# An antibody Fv against a DUF1801 protein

The target is a DUF1801 domain-containing protein from a Chloroflexia bacterium: MVLPARQPTDLGAVFAAYRPILEPYIARMTVIQDNERGLYLNTRSVMKNRQPLFFASIAINKNYVSFHLFPVYMYPDLLDGFEDLAKRMQGASCFNFRKVDPDQVEGMRALVAAGYRRLETEGDIASDGGQPRQSETSGPSGP

The starting Fv has these heavy and light chains: VH: EVQLVESGGGLVQPGGSLRLSCAASGYTFTDYAIHWVRQAPGKGLEWIGGIYPKFMGTIFSPKFKGRFTISADTSKNTAYLQMNSLRAEDTAVYYCARSGSLARFDYWGQGTLVTVSS VL: DIQMTQSPSSLSASVGDRVTITCRASSSISSKLLHWYQQKPGKAPKLLIYSASSLQSGVPSRFSGSRSGTDFTLTISSLQPEDFATYYCQQTKYGYTFGQGTKVEIK

Predicted complex (target, then binder):
């Protein structure tokens, strides 16, 4: 059987391929949305402007799946070693996907893990089981 | 066409407050961060802070901690800089700039002048 | 904190000259996170080069950027009348800081 060359993009399948990247973090986060159209996670920290510190989201849009990862906005050097993903960014922290590419899935998994660890190291979130602290107000912290 | 327009500058006395606006158009407002940069007369560029409007996440230069706050209204495609307890050294042209990937400031407004003087 | 030190603070040059401006980071930063801006008197800054060596759309090819260690260099291969301006580098690894600027003037 030969698949039609012009089949529509299956964004549900794309979402299903990328959503597992965030699932390990759900228990540690405040879940704002969790349904067939999106997964949206805030940390439990509060920024100086009294807004929750956003972590990451995945959502189905009209023509692509958007993956937002806020640590990349806070700490742009996280993109060192992620050159292929960096080329795919839209705006300050968004990665748009129209199809499932296993290398990109694994790249995003690694980048999300690096982002989470960076938040811990910088003290933006509590290390496992500790009290969340307010985010520092400066841009990326030095070494 | 991407456009950023600052407004709200003017003359204010020391100790006073002022709110600047940055009205954005020509792109999806919530996909890009907006940053504030100031320039005192005859001096260089000084980064203040920024906001990512989709999530209201902010970052700040440590120098401006406490006196300045940044907010956004996504229904108006506008970011704001609230400045309190103003001092003479806050006299500057204030720019807003759009930040894309890798934190490059690819579009800038024309600036609004704030003068802090008795 | 990363300080960005530009040299020279100012220079005088003639149309057609090759001009080199250096920006030194106080500690290592990725080339991806170093950007150059041009500012003419009374105007907003304009992004010129991003990620150390990539030209922004619409920027003439006489502009180029490079890196050696912690030194980043902006080069104008043949200076034109419209290039007399102040040039700033910016790092975006820690605190989004700008260099202090380099003013390029007519000799």
């Amino acid at each position: 059987m030969v698949l039609p060359a012009r089949q529509p993009t299956d964004l549900g399948a794309v979402f299903a391929a990328y959503r597992p990247i965030l699932e390990p973090y759900i228990a540690r986060m405040t879940v704002i949305q969790d349904n067939e159209r999106g997964l949206y996670l805030n940390t439990r920290s509060v920024m100086k402007n009294r807004q929750p510190l956003f972590f990451a989201s995945i959502a189905i849009n009209k023509n692509y799946v958007s993956f937002h990862l806020f640590p990349v906005y806070m700490y742009p050097d996280l993109l060192d070693g992620f050159e292929d993903l960096a080329k795919r960014m839209q705006g300050a922290s968004c990665f748009n996907f129209r199809k499932v590419d296993p290398d990109q899935v694994e790249g995003m998994r690694a980048l999300v893990a690096a982002g989470y660890r960076r938040l811990e190291t910088e003290g933006d979130i509590a290390s496992d089981g500790g009290q969340p602290r307010q985010s520092e107000t400066s841009g990326p912290s030095g070494p | 066409e991407v456009q950023l327009v600052e407004s709200g500058g003017g003359l204010v006395q020391p100790g006073g407050s002022l709110r600047l606006s940055c009205a954005a158009s020509g792109y999806t407002f919530t996909d890009y961060a907006i940053h504030w940069v100031r320039q005192a007369p005859g001096k260089g560029l000084e980064w203040i802070g920024g906001i990512y409007p989709k999530f209201m996440g902010t970052i700040f230069s440590p120098k401006f901690k406490g006196r300045f706050t940044i907010s956004a209204d996504t229904s108006k495609n506008t970011a704001y800089l609230q400045m309190n307890s103003l001092r003479a050294e806050d006299t500057a042209v204030y720019y807003c700039a759009r930040s894309g990937s890798l934190a490059r400031f690819d579009y800038w407004g024309q600036g609004t002048l704030v003068t802090v003087s008795s | 904190d990363i300080q960005m030190t530009q040299s020279p603070s100012s220079l005088s040059a003639s149309v057609g000259d090759r001009v080199t401006i250096t920006c030194r980071a106080s500690s290592s930063i990725s080339s991806k996170l170093l950007h150059w801006y041009q500012q003419k008197p009374g105007k907003a800054p304009k992004l010129l080069i991003y990620s150390a060596s990539s030209l922004q759309s619409g920027v003439p090819s006489r502009f180029s950027g490079s890196r050696s260690g912690t030194d980043f260099t902006l080069t104008i291969s043949s200076l034109q009348p419209e290039d007399f301006a102040t040039y700033y580098c910016q790092q975006t690894k820690y605190g989004y800081t700008f260099g202090q600027g380099t003013k390029v003037e007519i000799k």

The site includes target helix residues F70, Y73, P76 and L79, strand residues Y40 and H68, and the loop from M89 to S93. Binder residues are marked heavy or light, and all others belong to the target. Numbering is sequential along each chain, not an antibody scheme.

All structures and binding outcomes here are computed, with no experiment behind them. Each variant is built from and compared with the reference, the best design so far.

## The heavy loops and the light-chain rim

What is the net effect of heavy D31→A with heavy L102→I?

Result: No net effect is predicted, so the reference stays. Heavy 31 hydrogen-bonds to A92 through its backbone, which alanine does as well as aspartate. In CDR-H3, leucine rests against L79, whereas isoleucine only grazes L79 and P76, at no evident cost.

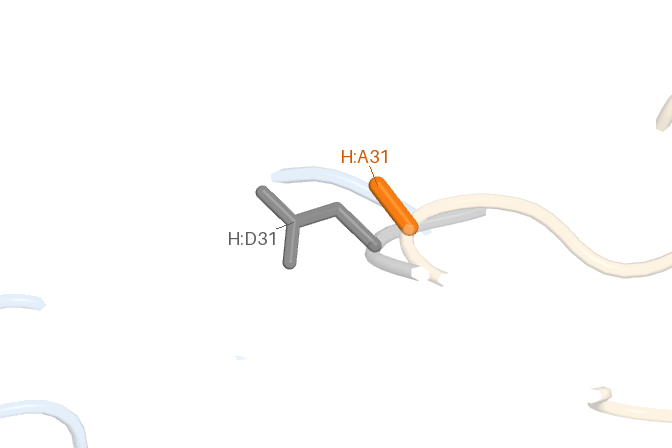
Heavy D31→A, old side chain gray and new orange; target residues, blue in close-ups, are too distant to appear here. Only one of the repeated predictions is pictured each time, with dashes for its possible hydrogen bonds; the text goes by what most predictions agree on, which may be fewer bonds.

Imagine a variant carrying heavy F55→T and light G95→M. How would its affinity compare?

Result: Predicted affinity is lower, and both swaps are dropped. The heavy F55 ring lies against Y40, F54 and H68, while the smaller threonine merely brushes F54 and F70. Light 95 goes from grazing P140 to having no steady partner. The pose shifts, parting light K93 from D77 and light Y94 from P140. Lost aromatic packing is a plausible cause, though methionine may contribute.

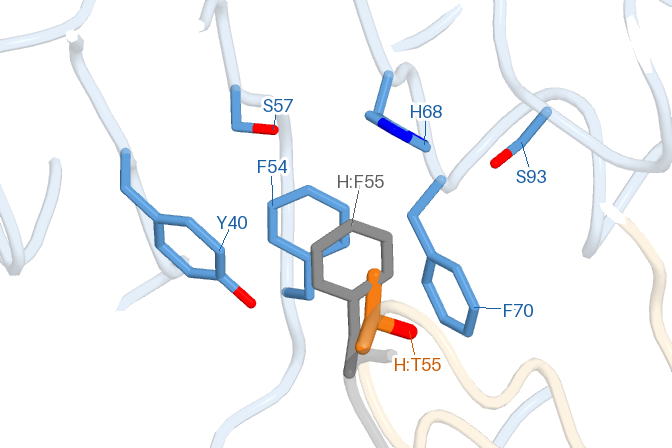
Heavy F55→T beside target Y40, F54, H68 and F70.

Quick check on heavy I51→V, G57→I and I59→V: gain, loss, or wash?

Result: A large predicted loss, so none is kept. In the reference, all three CDR-H2 residues meet Y73: heavy I51 by a backbone hydrogen bond, heavy I59 by packing, and heavy G57 only faintly. The variant cannot be placed reliably on the target, so its contacts offer no explanation.

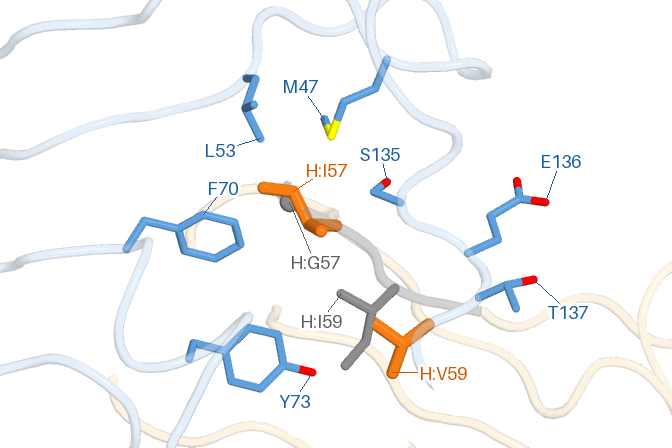
Heavy I59→V and G57→I near target M47, F70 and Y73.

How does binding shift, if at all, with heavy M56→T, light K32→R and light Y94→N?

Result: Predicted binding shifts downward, and the reference stands. Heavy T56 keeps the backbone bond to N49 but lacks methionine's packing against Q51. Light R32 retains the salt bridges to D80 and E83, leaning on D80 instead of L79. Light N94 trades ring contact with P140 for a hydrogen bond to the G142 backbone, and light K93 leaves D77. Reduced nonpolar contact may be responsible, but no swap is isolated.

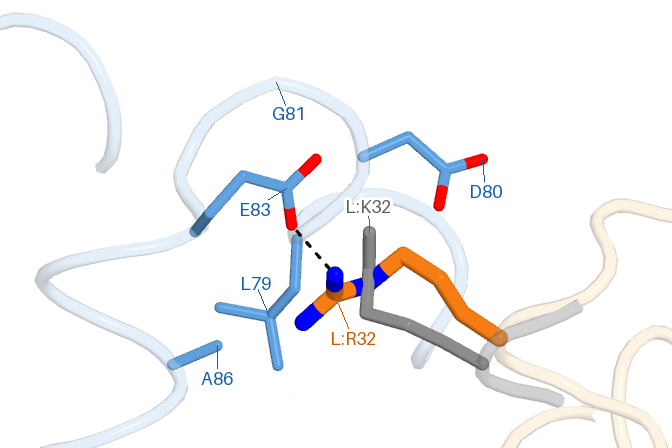
Light K32→R with target L79, D80 and E83.

## Around target Y73 and the M89–S93 loop

Does the heavy I51→Y variant hold onto the target as well as the reference?

Result: No, it is predicted to hold less well, so isoleucine stays. The backbone bond from heavy 51 to Y73 disappears, as does heavy H35's packing against that ring, although heavy F55 gains contact with F70. The bulkier residue probably disturbs how the binder cradles Y73.

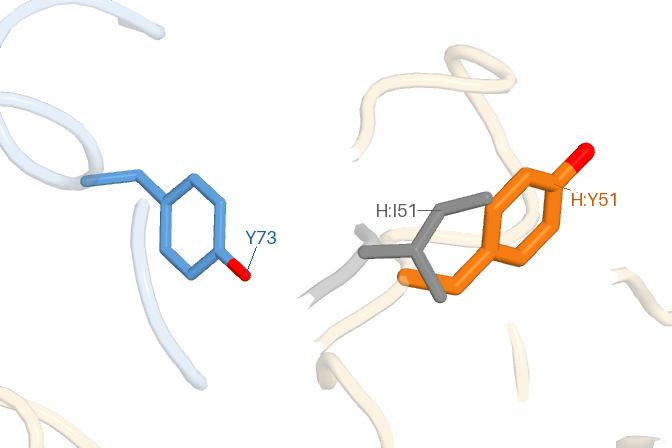
Heavy I51→Y beside target Y73.

What does heavy S101→T do to binding?

Result: Modelled binding holds steady, and serine remains. Threonine preserves this CDR-H3 position's contact with M89 and backbone pairing with G91, and adds a hydrogen bond to the G91 backbone. Meanwhile, light K32 loses its salt bridge to D80. These changes may cancel, or each may matter little.

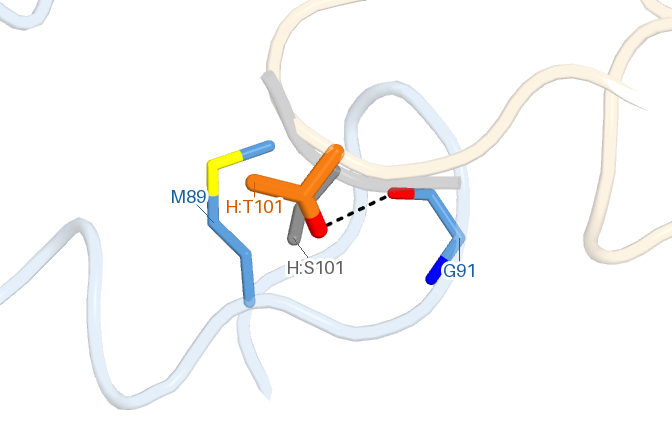
Heavy S101→T with target M89 and G91.

What is the net effect of heavy G50→T?

Result: A large net loss in predicted binding, so glycine stays. Heavy G50 sits at the start of CDR-H2, just within reach of Y73. With threonine, no dependable pose emerges. One inference is that a side chain here takes space that Y73 needs.

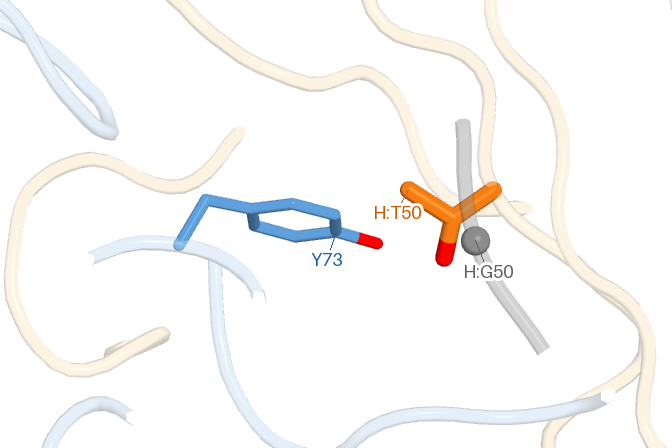
Heavy G50→T next to target Y73.

Suppose a variant differs only by heavy D31→T, light S30→A and light Y94→K. How would its affinity compare?

Result: Predicted affinity is higher, and this becomes the reference. Heavy T31 keeps the backbone bond to A92. Light A30 gives up serine's hydrogen bond to D80, and light K94 exchanges tyrosine's packing against P140 for a glancing approach to E122. These contacts do not explain the gain, and no single swap can claim it.

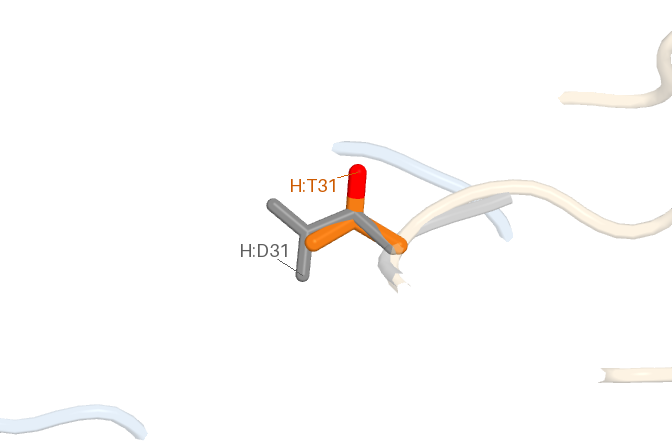
Heavy D31→T, with no target residue near enough to draw.

Heavy G50→I: gain, loss, or wash?

Result: A large predicted loss, and the swap is discarded. Glycine's faint contact with Y73 again gives way to an unreliable pose. Polar threonine and nonpolar isoleucine fare alike, which suggests that the problem is bulk.

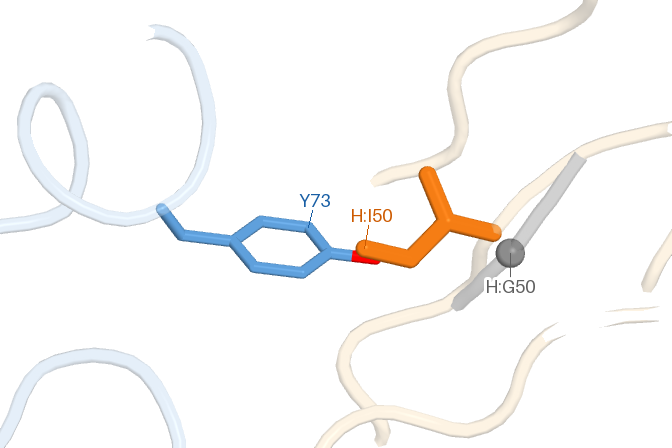
Heavy G50→I laid onto the reference pose, beside target Y73.

Which way does binding move, if at all, with heavy G57→E and heavy S99→D?

Result: Predicted binding falls sharply, so the pair is not adopted. In the reference, heavy G57 skims M47, F70 and Y73, and heavy S99 skims A92. The variant has no trustworthy pose. A carboxylate could be costly among glycine's largely nonpolar neighbours, but this pair cannot separate the two swaps.

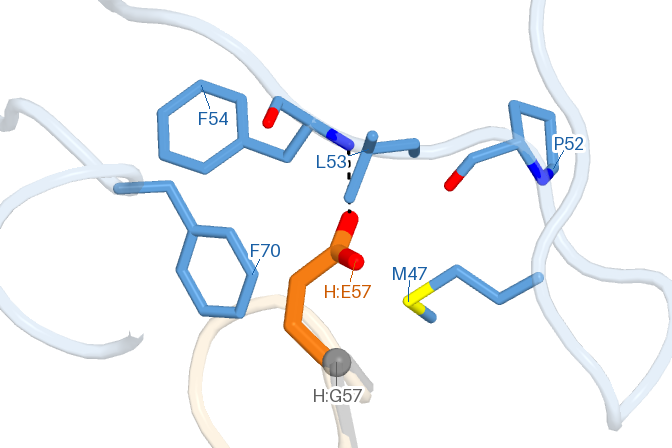
Heavy G57→E among target M47, F54 and F70.

With heavy G57→D alone, does the binder hold on as well as before?

Result: No, it is expected to hold far less well, and glycine stays. Aspartate presses against M47 and F70, which glycine only skims, and hydrogen-bonds to the F54 backbone. Burying its charge probably costs more than those contacts return. Variants containing isoleucine or glutamate here also fare badly, so glycine's small size or backbone freedom may matter too.

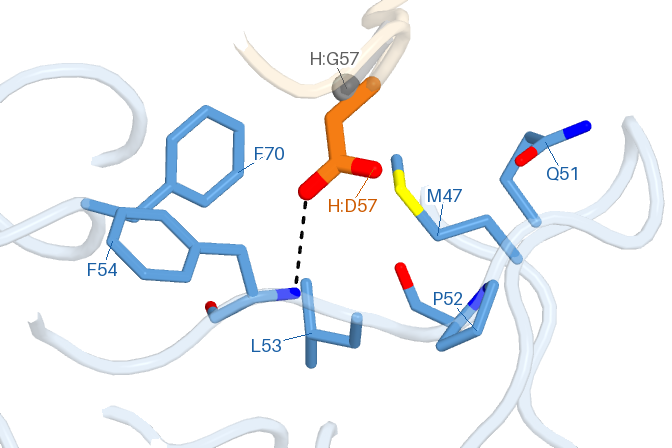
Heavy G57→D among target M47, Q51, F54 and F70.

## The target surface from L79 to A86

What does light K32→L do to binding?

Result: It strengthens predicted binding and joins the reference. Lysine in this CDR-L1 position touches L79 and forms salt bridges with D80 and E83, whereas leucine simply rests against E83. Elsewhere, light A30 settles against D80, heavy F55 reaches F70, and heavy Y52 bonds to the S93 backbone. Surface salt bridges often yield little because water competes for the charges, so a better overall fit may outweigh them.

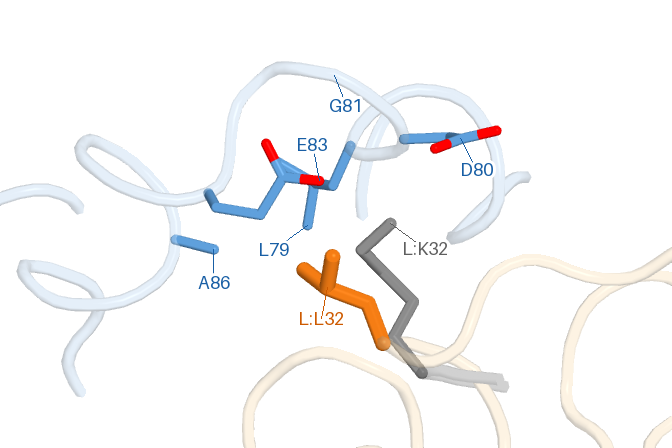
Light K32→L with target L79, D80, E83 and A86.

What is the net effect of heavy L102→W with light A30→K?

Result: A large net loss is predicted, and neither is kept. Tryptophan retains leucine's contact with L79 and reaches A86, while lysine stays against D80 and adds a salt bridge. However, heavy Y52 loses its bond to the S93 backbone and heavy F55 leaves F70. Added bulk on one side may unseat CDR-H2 on the other, though either swap could be responsible.

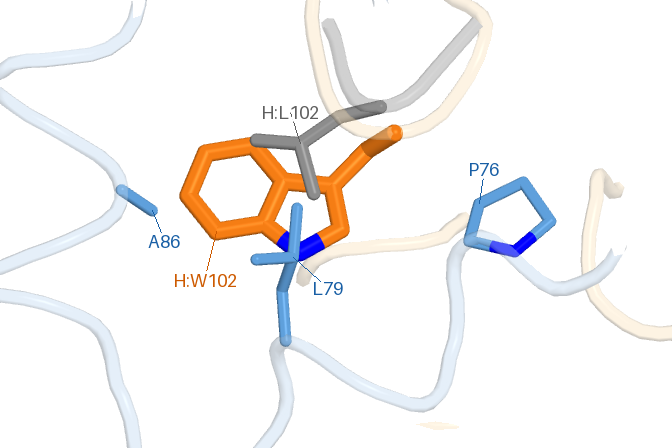
Heavy L102→W with target P76, L79 and A86.

## CDR-H2 beside S93, and the CDR3 loops

Imagine changing only heavy Y52→E. How would affinity compare?

Result: Computed affinity is higher, and the swap carries forward. Glutamate keeps tyrosine's packing against F70, Y73 and A92 and its hydrogen bond to S93, but loses the other S93 contacts. Heavy T31's bond to A92 and heavy F55's contact with F70 also go. A carboxylate is a good partner for a serine hydroxyl, which may help, but the contacts alone do not account for the gain.

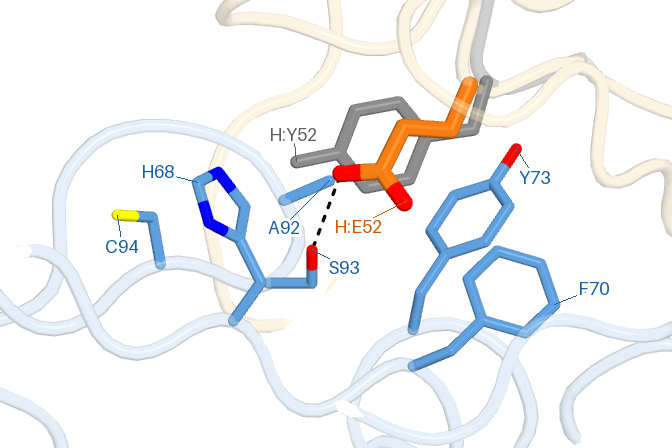
Heavy Y52→E with target F70, Y73, A92 and S93.

Quick check on heavy S99→D with light K93→H: gain, loss, or wash?

Result: A predicted gain, and both enter the reference. Light H93 keeps lysine's packing against D77 and adds a backbone-to-backbone bond with it. Heavy D99, like serine, only grazes the target. Heavy Y32 gains packing and a hydrogen bond with Q90, and heavy F55 reaches S57. In exchange, heavy S101 loses its G91 bond, heavy L102 leaves L79, and light L33 leaves D77. Credit cannot be divided, but the tolerance of heavy D99 here points to heavy G57→E as the likelier problem in their earlier pairing.

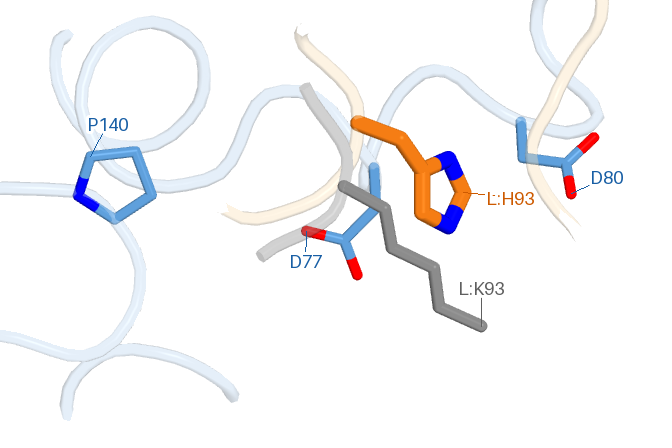
Light K93→H with target D77, D80 and P140.

How does binding shift, if at all, with light T92→I?

Result: No appreciable shift is predicted, so threonine stays. Isoleucine sits against P76, which threonine hardly reaches. Heavy L102 gains L79 and M89, and light L32 moves from A86 to L79. However, heavy E52 leaves Y73 and light H93 loses its backbone bond to D77. The interface appears to rearrange without improving.

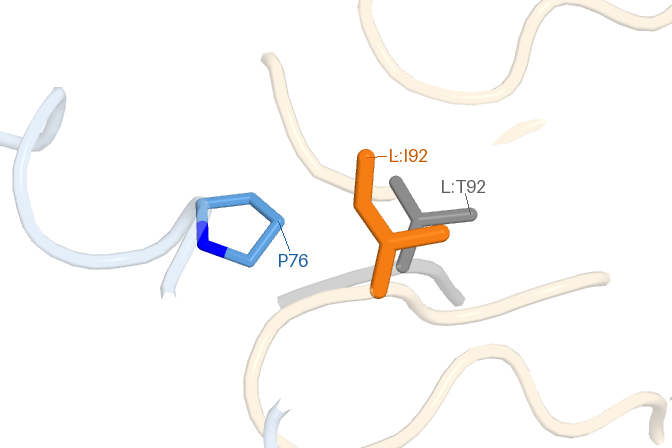
Light T92→I beside target P76.

## The whole interface

The best design carries heavy D31→T, Y52→E and S99→D with light S30→A, K32→L, K93→H and Y94→K. It is predicted to bind far better than the start, and its interface is modelled with confidence.

Its sequence is: VH: EVQLVESGGGLVQPGGSLRLSCAASGYTFTTYAIHWVRQAPGKGLEWIGGIEPKFMGTIFSPKFKGRFTISADTSKNTAYLQMNSLRAEDTAVYYCARDGSLARFDYWGQGTLVTVSS VL: DIQMTQSPSSLSASVGDRVTITCRASSSIASLLLHWYQQKPGKAPKLLIYSASSLQSGVPSRFSGSRSGTDFTLTISSLQPEDFATYYCQQTHKGYTFGQGTKVEIK

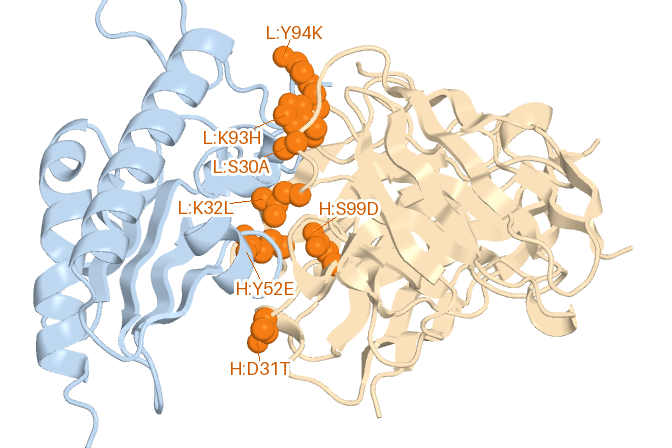
The final complex, with the target pale blue, the binder pale orange, and side chains that differ from the start as orange spheres.

The predictions favor a close fit around target Y73, supplied by packing from heavy A33, H35, E52 and I59 and hydrogen bonds from heavy H35 and the heavy I51 backbone. They favor glycine at heavy 50 and 57, since every variant replacing either fares far worse, and isoleucine over tyrosine at heavy 51.

Nearby, they prefer glutamate to tyrosine at heavy 52, facing S93. An aromatic ring at heavy 55, against Y40, F54 and H68, and methionine at heavy 56, against Q51, seem worth keeping, though that evidence comes from combined swaps. Heavy Y32, G100 and S101 hold the M89–G91 stretch through packing and hydrogen bonds.

On the light chain, the predictions favor leucine over lysine at position 32, despite its acidic neighbours. Small light A30 against D80 and light H93 against D77 belong to favorable combinations, although neither is tested alone.

They argue against crowding Y73, burying charge beside M47 and F70 at heavy 57, and enlarging heavy 102 and light 30 together. An added contact or salt bridge does not by itself mean better predicted binding.